Engineer: The target is a TF-B3 domain-containing protein from Corchorus, possibly just one domain of it.

Target sequence: MKLFEKVLTQTDIEKRLAVPTASLPQLGFGNGHANHYVDLVVKDSTERVWSFRCSTRLTGNHPKPYLSSGWLEFVQTKGLAINDVLHLYKEEDEASGAQFRIKVQRNISLFGQPIWADL

Starting minibinder sequence: NEEELEELIQRRVDELMKLSIPQLLNLIKKIFDRFLKMPKKTRRKFFRELKRRFIRTKFNEREYKEEAEEVLELLEELEEAQ

The two are predicted to dock like this:
Amino acid sequence: MKLFEKVLTQTDIEKRLAVPTASLPQLGFGNGHANHYVDLVVKDSTERVWSFRCSTRLTGNHPKPYLSSGWLEFVQTKGLAINDVLHLYKEEDEASGAQFRIKVQRNISLFGQPIWADL
Amino acid sequence: NEEELEELIQRRVDELMKLSIPQLLNLIKKIFDRFLKMPKKTRRKFFRELKRRFIRTKFNEREYKEEAEEVLELLEELEEAQ
Repeated sequence: MKLFEKVLTQTDIEKRLAVPTASLPQLGFGNGHANHYVDLVVKDSTERVWSFRCSTRLTGNHPKPYLSSGWLEFVQTKGLAINDVLHLYKEEDEASGAQFRIKVQRNISLFGQPIWADL
Repeated sequence: NEEELEELIQRRVDELMKLSIPQLLNLIKKIFDRFLKMPKKTRRKFFRELKRRFIRTKFNEREYKEEAEEVLELLEELEEAQ
């Protein structure tokens, strides 16, 4: 099940990944007002396991969730850039040991045809 | 026109060289048959340049030596295919 898809921005690449607020319940938020963060165990397409911390901060009366811990290492390891596309899914394989799957892709136009490279 | 094609080839090679060796190998394998369907003259020019750039920049990296050899083999096959 896909949780969200996002085109990466400069802030996402340089600082932290802004996470859509609609995905918070599926990430494990909402069992108490004391939860300011959740730690995510995420597997990529090469089967490497990543740990991210998803934190939220309030601006006014709205949460602004983001990935912080682990995120910039992922960006650097994968060579992510502005306009790459990130997909987050719930893990469907119970034997995986991860809660989620992450996929990142880059659009490369080859002679008028879009080609999606897996990163 | 020839200048426009050469400039396009260089830009696309530049984009592909931004991928890591494993990312490039995976892409070439994924779309190999699509590459074979390119017009022969354009395909030969493109893969000759991609091979040249790959050798100069990535082939001798310390990591992924087996993958780099496989990339080179695939690029040579795509350059020389009928």

Analyst: Every structure and binding effect we discuss is inferred by computation, not measured.

Engineer: Is the binder's Gln23→Tyr variant predicted to bind better than the starting design?

Analyst: No, far worse. Gln23, in helix 2, hydrogen-bonds to the backbone of target Lys78 and rests against target Leu119. With tyrosine, no reliable complex emerges. A rigid ring may be unable to replace that flexible amide. The starting design remains the parent sequence.

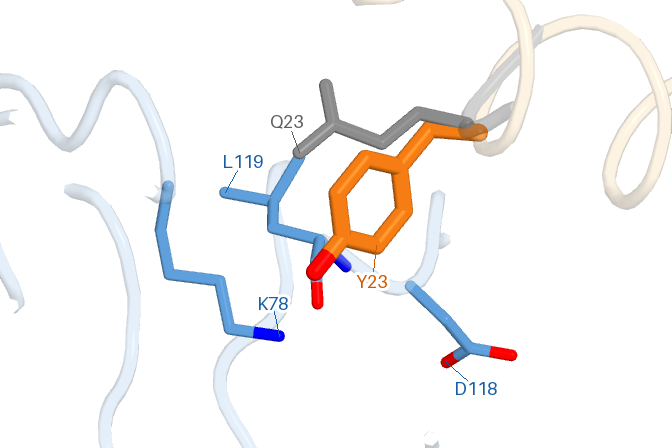
Gln23→Tyr, overlaid on the earlier pose near target Lys78, Asp118 and Leu119, with the old side chain gray, the new one orange and target residues blue. Here and below, any dashes link polar atoms that lie close in one sampled model; a bond that most other predictions lack is treated as absent in the text.

Engineer: Claim: the variant with Glu15→Leu and Leu16→Arg binds about as well as the parent sequence. True or false?

Analyst: False; it is predicted to bind worse. In helix 1, position 15 only grazes the target either way, but Leu16 lies against target Ile108 and arginine finds no lasting partner. Binder Arg12 also loses its hydrogen bond to target Ser109. Putting charge beside a hydrophobic side chain is the likelier problem.

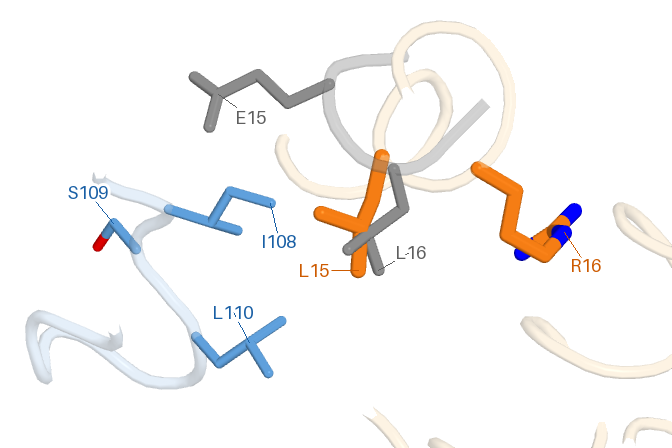
Leu16→Arg and Glu15→Leu beside target Ile108, Ser109 and Leu110.

Engineer: How do Ser20→Gln and Leu27→Phe change affinity?

Analyst: They probably raise it, and this becomes the parent sequence. In the loop before helix 2, glutamine reaches the backbone of target Thr77, where serine made no stable contact. In helix 2, Leu27 touches target Ala117, while phenylalanine also covers Ile108, Leu110 and Ile115. The ring plausibly fills a hydrophobic patch, though either substitution could contribute.

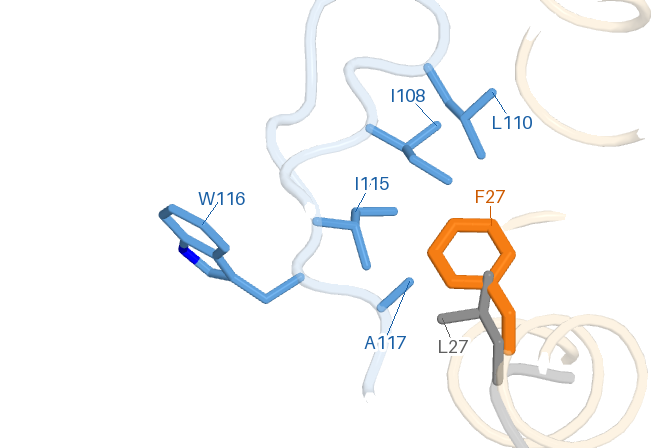
Leu27→Phe with target Ile108, Leu110, Ile115, Trp116 and Ala117.

Engineer: Would you expect Phe27→Ile with Lys30→Arg to help the binder engage?

Analyst: No, they should hinder it greatly. Isoleucine keeps target Ile115 and Ala117 but loses Ile108 and Leu110. Further along helix 2, arginine retains lysine's hydrogen bond to the backbone of target Trp116 and adds a salt bridge to Asp118. That apparently cannot make up for the missing ring, so both are dropped.

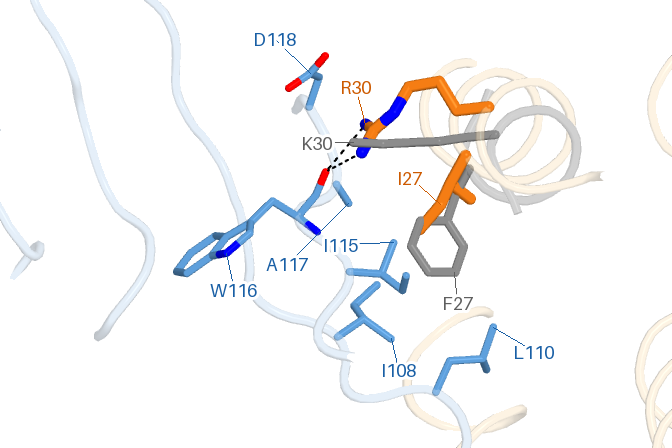
Phe27→Ile and Lys30→Arg near target Ile108, Ile115, Trp116 and Asp118.

Engineer: Is the Arg12→Leu variant predicted to be the better binder?

Analyst: Yes, and it is the new parent sequence. Arg12, in helix 1, hydrogen-bonds to the backbone of target Ser109 and touches Leu110. Leucine gives up that bond but nestles against both Leu110 and Phe111. Covering these oily target side chains seems worth more than the polar contact.

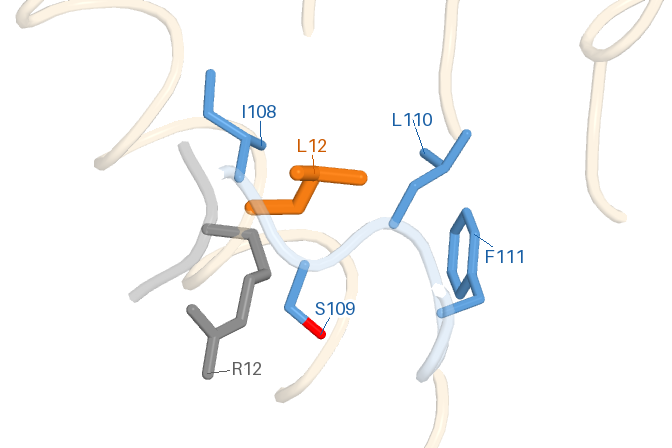
Arg12→Leu beside target Ser109, Leu110 and Phe111.

Engineer: Claim: Lys18→Trp with Gln20→Ile leaves binding about the same. True or false?

Analyst: False; the prediction is far worse, with no dependable binding arrangement. Lys18, in helix 1, only brushes target Arg106, while Gln20 bonds to the backbone of target Thr77. Isoleucine's side chain cannot make that bond, but the bulky tryptophan could also be responsible.

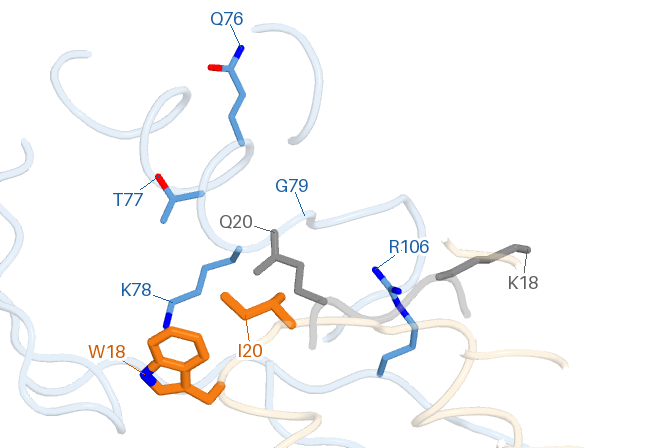
Lys18→Trp and Gln20→Ile, overlaid on the earlier pose near target Thr77, Lys78 and Arg106.

Engineer: What do Leu12→Val and Phe27→Ala do to affinity?

Analyst: They probably lower it sharply. Valine still reaches target Leu110 but not Phe111. Alanine hardly meets target Ala117 and leaves Ile108 and Ile115 behind. Other binder residues gain contacts, yet shrinking both side chains likely leaves the hydrophobic surface poorly filled.

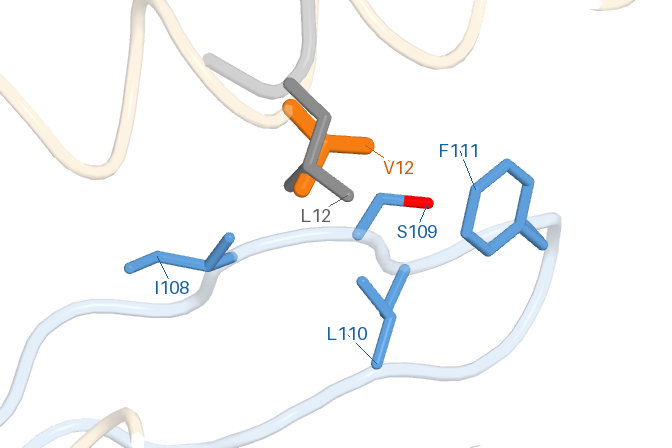
Leu12→Val near target Ile108, Leu110 and Phe111.

Engineer: Would you expect Lys29→Arg and Lys58→Ala to help?

Analyst: No, predicted engagement seems unaffected. These positions, in helices 2 and 3, have no persistent contact with the target before or after, which likely explains the tolerance. The parent sequence stays.

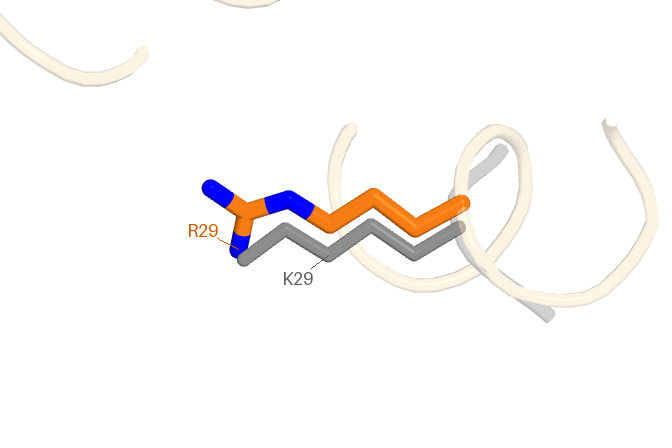
Lys29→Arg, with no target residue close enough to draw.

Engineer: Is the variant with Leu19→Trp and Met38→Tyr predicted to bind better?

Analyst: No, far worse. Both are loop positions. Tryptophan keeps leucine's contacts with target Ile108 and Ala117 and adds Leu119. Tyrosine keeps methionine's contact with target Phe111 and hydrogen-bonds to Gln113 and the Leu110 backbone. However, binder Leu12 loses target Leu110, and binder Leu16 and Gln20 lose Ile108 and Thr77, respectively. The larger rings may push the binder out of its fit.

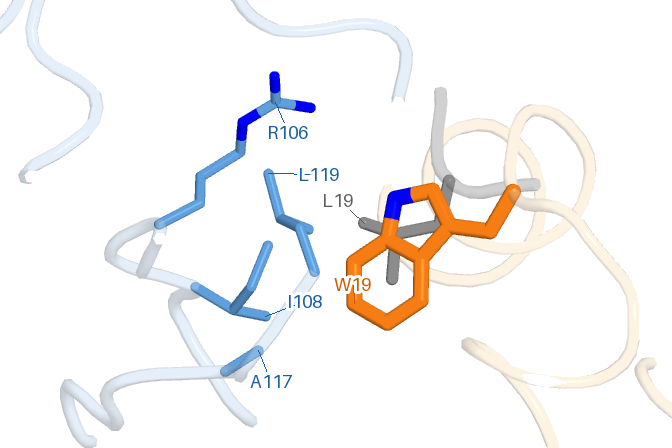
Leu19→Trp among target Arg106, Ile108, Ala117 and Leu119.

Engineer: Claim: the variant with Gln20→Leu and Ile31→Leu matches the parent sequence. True or false?

Analyst: False; it is predicted to bind far worse, and its placement on the target is uncertain. Leucine at 20 cannot hydrogen-bond to target Thr77, and leucine at 31 reshapes a helix 2 side chain that sat against target Ile115. A hydrophobic residue at 20 again accompanies a large loss, though again with a second substitution.

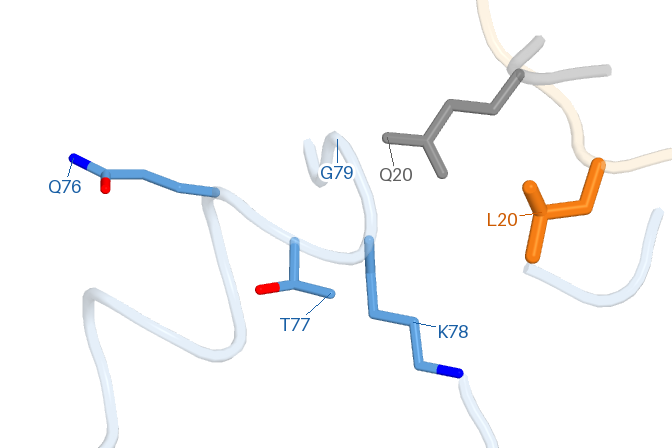
Gln20→Leu, overlaid on the earlier pose beside target Gln76, Thr77 and Lys78.

Engineer: How do Lys30→Glu and Phe46→Leu affect affinity?

Analyst: They probably leave it about unchanged, so the parent sequence stays. Glutamate loses the backbone bond to target Trp116 and brings negative charge near Asp118. Leucine, in helix 3, loses phenylalanine's contact with target Phe111. Binder Leu8 and Arg34 gain contacts while others loosen, and the balance doesn't readily explain the tolerance.

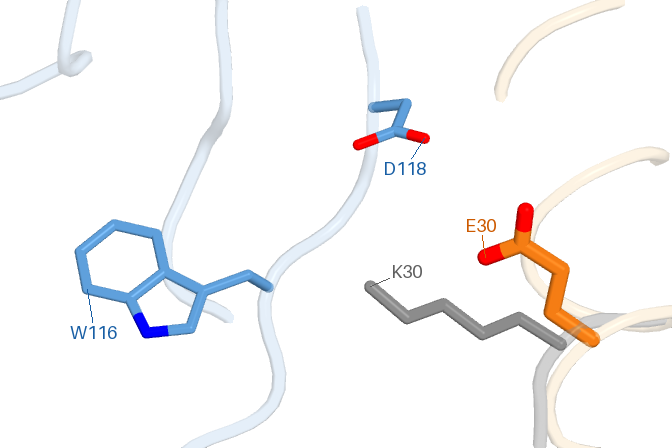
Lys30→Glu near target Trp116 and Asp118.

Engineer: Would you expect Lys30→Gln with Ile31→Arg to improve engagement?

Analyst: No, they should hinder it severely. Glutamine bonds to target Asp118 instead of the Trp116 backbone. Arginine takes over that backbone bond and still touches target Ile115, but binder Phe27 loses target Ile108. Since position 30 accepted even glutamate, I suspect the long, charged side chain at 31 disturbs the hydrophobic packing.

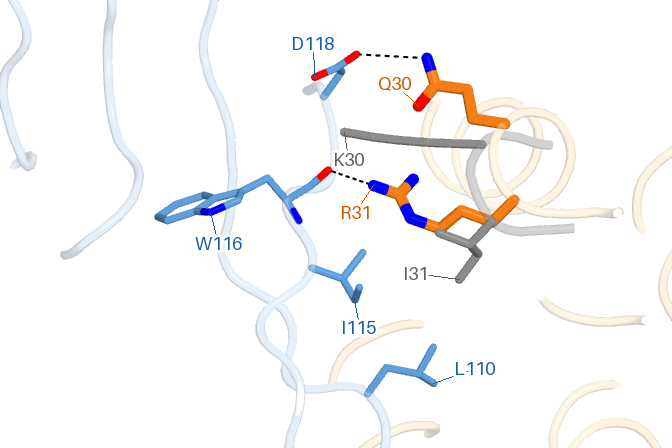
Ile31→Arg and Lys30→Gln with target Leu110, Ile115, Trp116 and Asp118.

Engineer: Is the Gln23→Met variant predicted to be the better binder?

Analyst: No, far worse. Methionine lies against target Asp118 and Leu119, but the hydrogen bond to the Lys78 backbone is gone. It is flexible and close to glutamine in size, so this result and the tyrosine one together suggest that the amide itself matters.

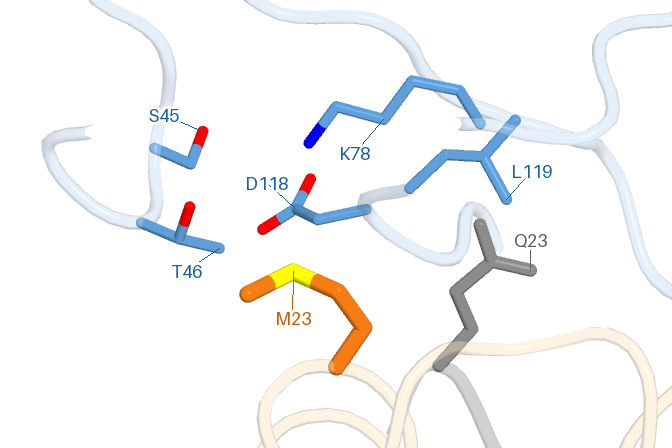
Gln23→Met near target Lys78, Asp118 and Leu119.

Engineer: Claim: Leu8→Met with Phe27→Tyr binds about as well as the parent sequence. True or false?

Analyst: False; predicted binding is worse. In helix 1, methionine settles against target Phe111, which leucine only skims. Tyrosine keeps phenylalanine's contacts with target Ile108, Ile115 and Ala117. The contacts don't explain the decline, although a hydroxyl may be costly in such nonpolar surroundings.

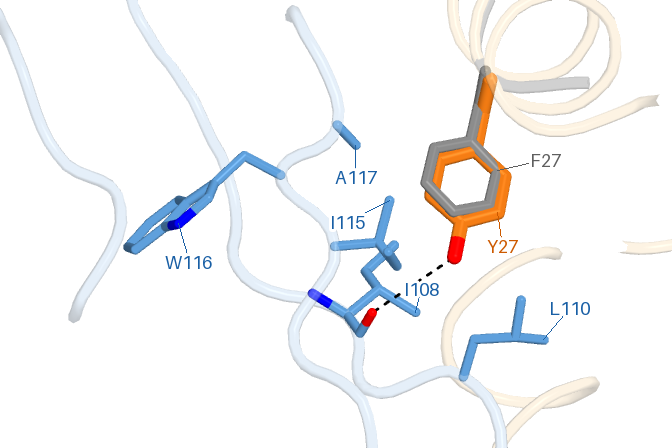
Phe27→Tyr among target Ile108, Ile115 and Ala117.

Engineer: How does affinity respond to Gln20→His and Ile31→Val?

Analyst: It probably stays about the same, and neither is kept. Histidine preserves the backbone bond to target Thr77 and also leans on Lys78, while the shorter valine nearly loses target Ile115. Either both are tolerated or a gain offsets a loss.

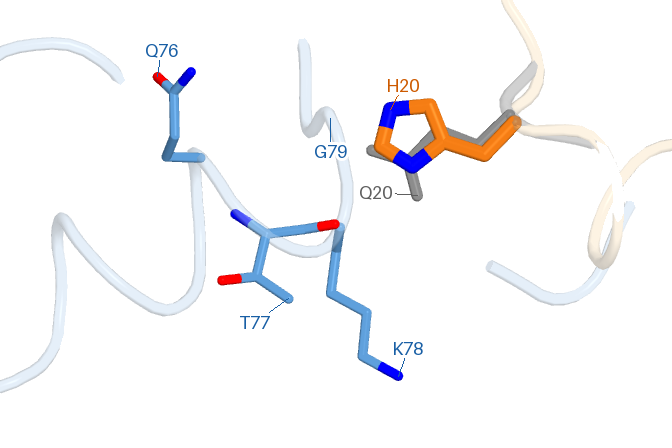
Gln20→His beside target Thr77, Lys78 and Gly79.

Engineer: Would you expect Leu8→Glu and Phe35→Leu to help?

Analyst: Yes, they should, and this variant becomes the parent sequence. Glutamate rests against target Phe111, presumably through its methylene groups, where leucine made only glancing contact. In helix 2, leucine maintains phenylalanine's contact with target Leu110. Binder Phe27 gains target Trp116, while binder Leu19 loses target Ala117. The helices may settle into a better fit, but neither substitution can be credited alone.

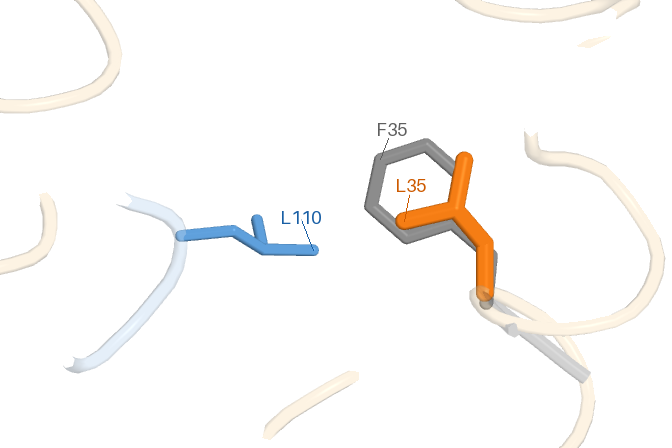
Phe35→Leu beside target Leu110.

Engineer: Is the variant with Gln20→Ser and Arg34→Lys predicted to bind better?

Analyst: No, comparably, so the parent sequence stands. Serine loses the bond to target Thr77. In helix 2, lysine lies against target Gln113 and Ile115 as arginine does, but without the hydrogen bond to Gln113. Neither bond looks essential. The earlier losses with isoleucine and leucine at 20 may therefore reflect their hydrophobicity or the accompanying substitutions.

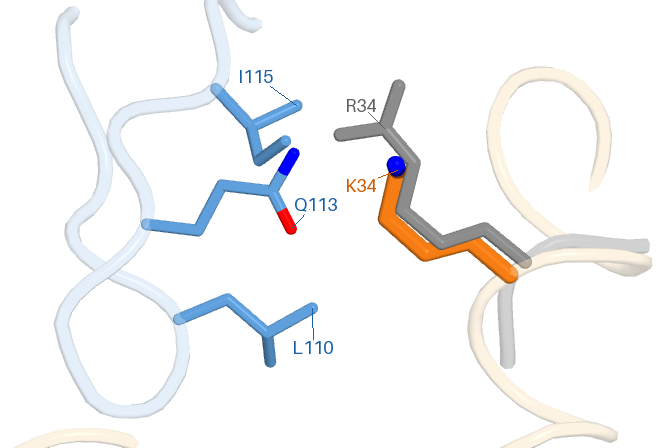
Arg34→Lys near target Leu110, Gln113 and Ile115.

Engineer: Claim: the Arg11→Glu variant and the parent sequence bind about equally. True or false?

Analyst: True, according to the prediction, and Arg11 stays. From helix 1 it hydrogen-bonds to the backbone of target Ser109, whereas glutamate makes no sustained contact. That bond appears to add little, perhaps because water can replace it.

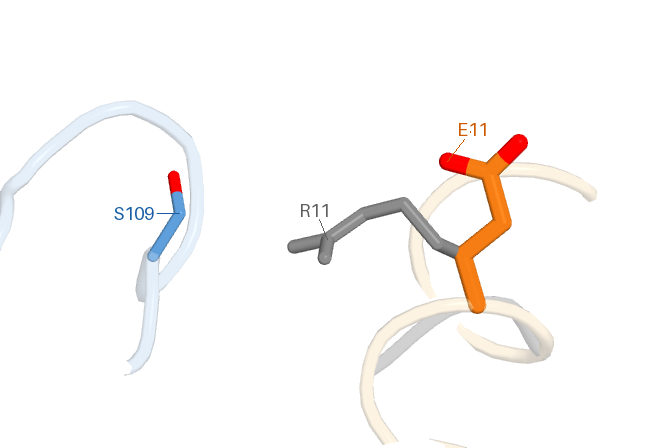
Arg11→Glu near target Ser109.

Engineer: Which design comes out best overall?

Analyst: The one carrying Leu8→Glu, Arg12→Leu, Ser20→Gln, Leu27→Phe and Phe35→Leu. It is predicted to bind far better than the starting design, with a confidently modelled interface.

Its sequence is: NEEELEEEIQRLVDELMKLQIPQLLNFIKKIFDRLLKMPKKTRRKFFRELKRRFIRTKFNEREYKEEAEEVLELLEELEEAQ

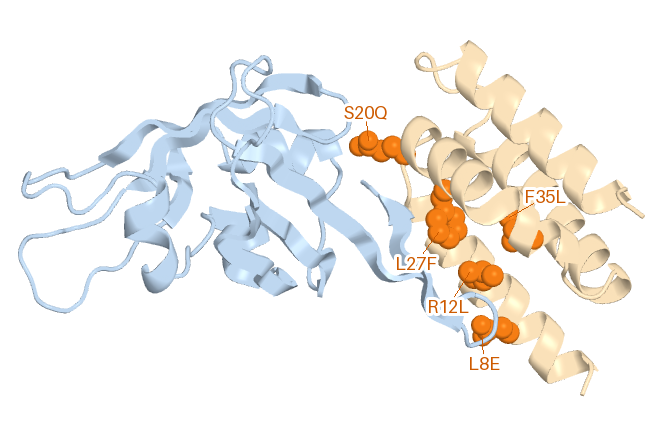
The final complex, with the target pale blue, the binder pale orange and side chains that differ from the start as orange spheres.

Engineer: What does this target want from a binder?

Analyst: The predictions favor well-fitted hydrophobic cover for target Ile108, Leu110, Phe111, Ile115 and Ala117. On the binder, that means phenylalanine at 27, leucine at 12 and 16, and a compact nonpolar residue such as isoleucine at 31. Binder Leu35 also meets target Leu110, while binder Glu8, Ile9, Met38, Thr42 and Phe46 surround target Phe111.

Among polar contacts, binder Gln23's bond to the backbone of target Lys78 has the strongest support. Binder position 20 appears to suit glutamine, histidine or serine, and the hydrogen bonds from 11, 30 and 34 seem dispensable.

The predictions argue against tyrosine or methionine at binder position 23. Less certainly, because these came in pairs, they discourage smaller residues at 12 and 27, tyrosine at 27, arginine at 16 or 31, hydrophobic residues at 20, and bulky rings at 19 and 38. Added contacts seem to help only when the existing fit survives.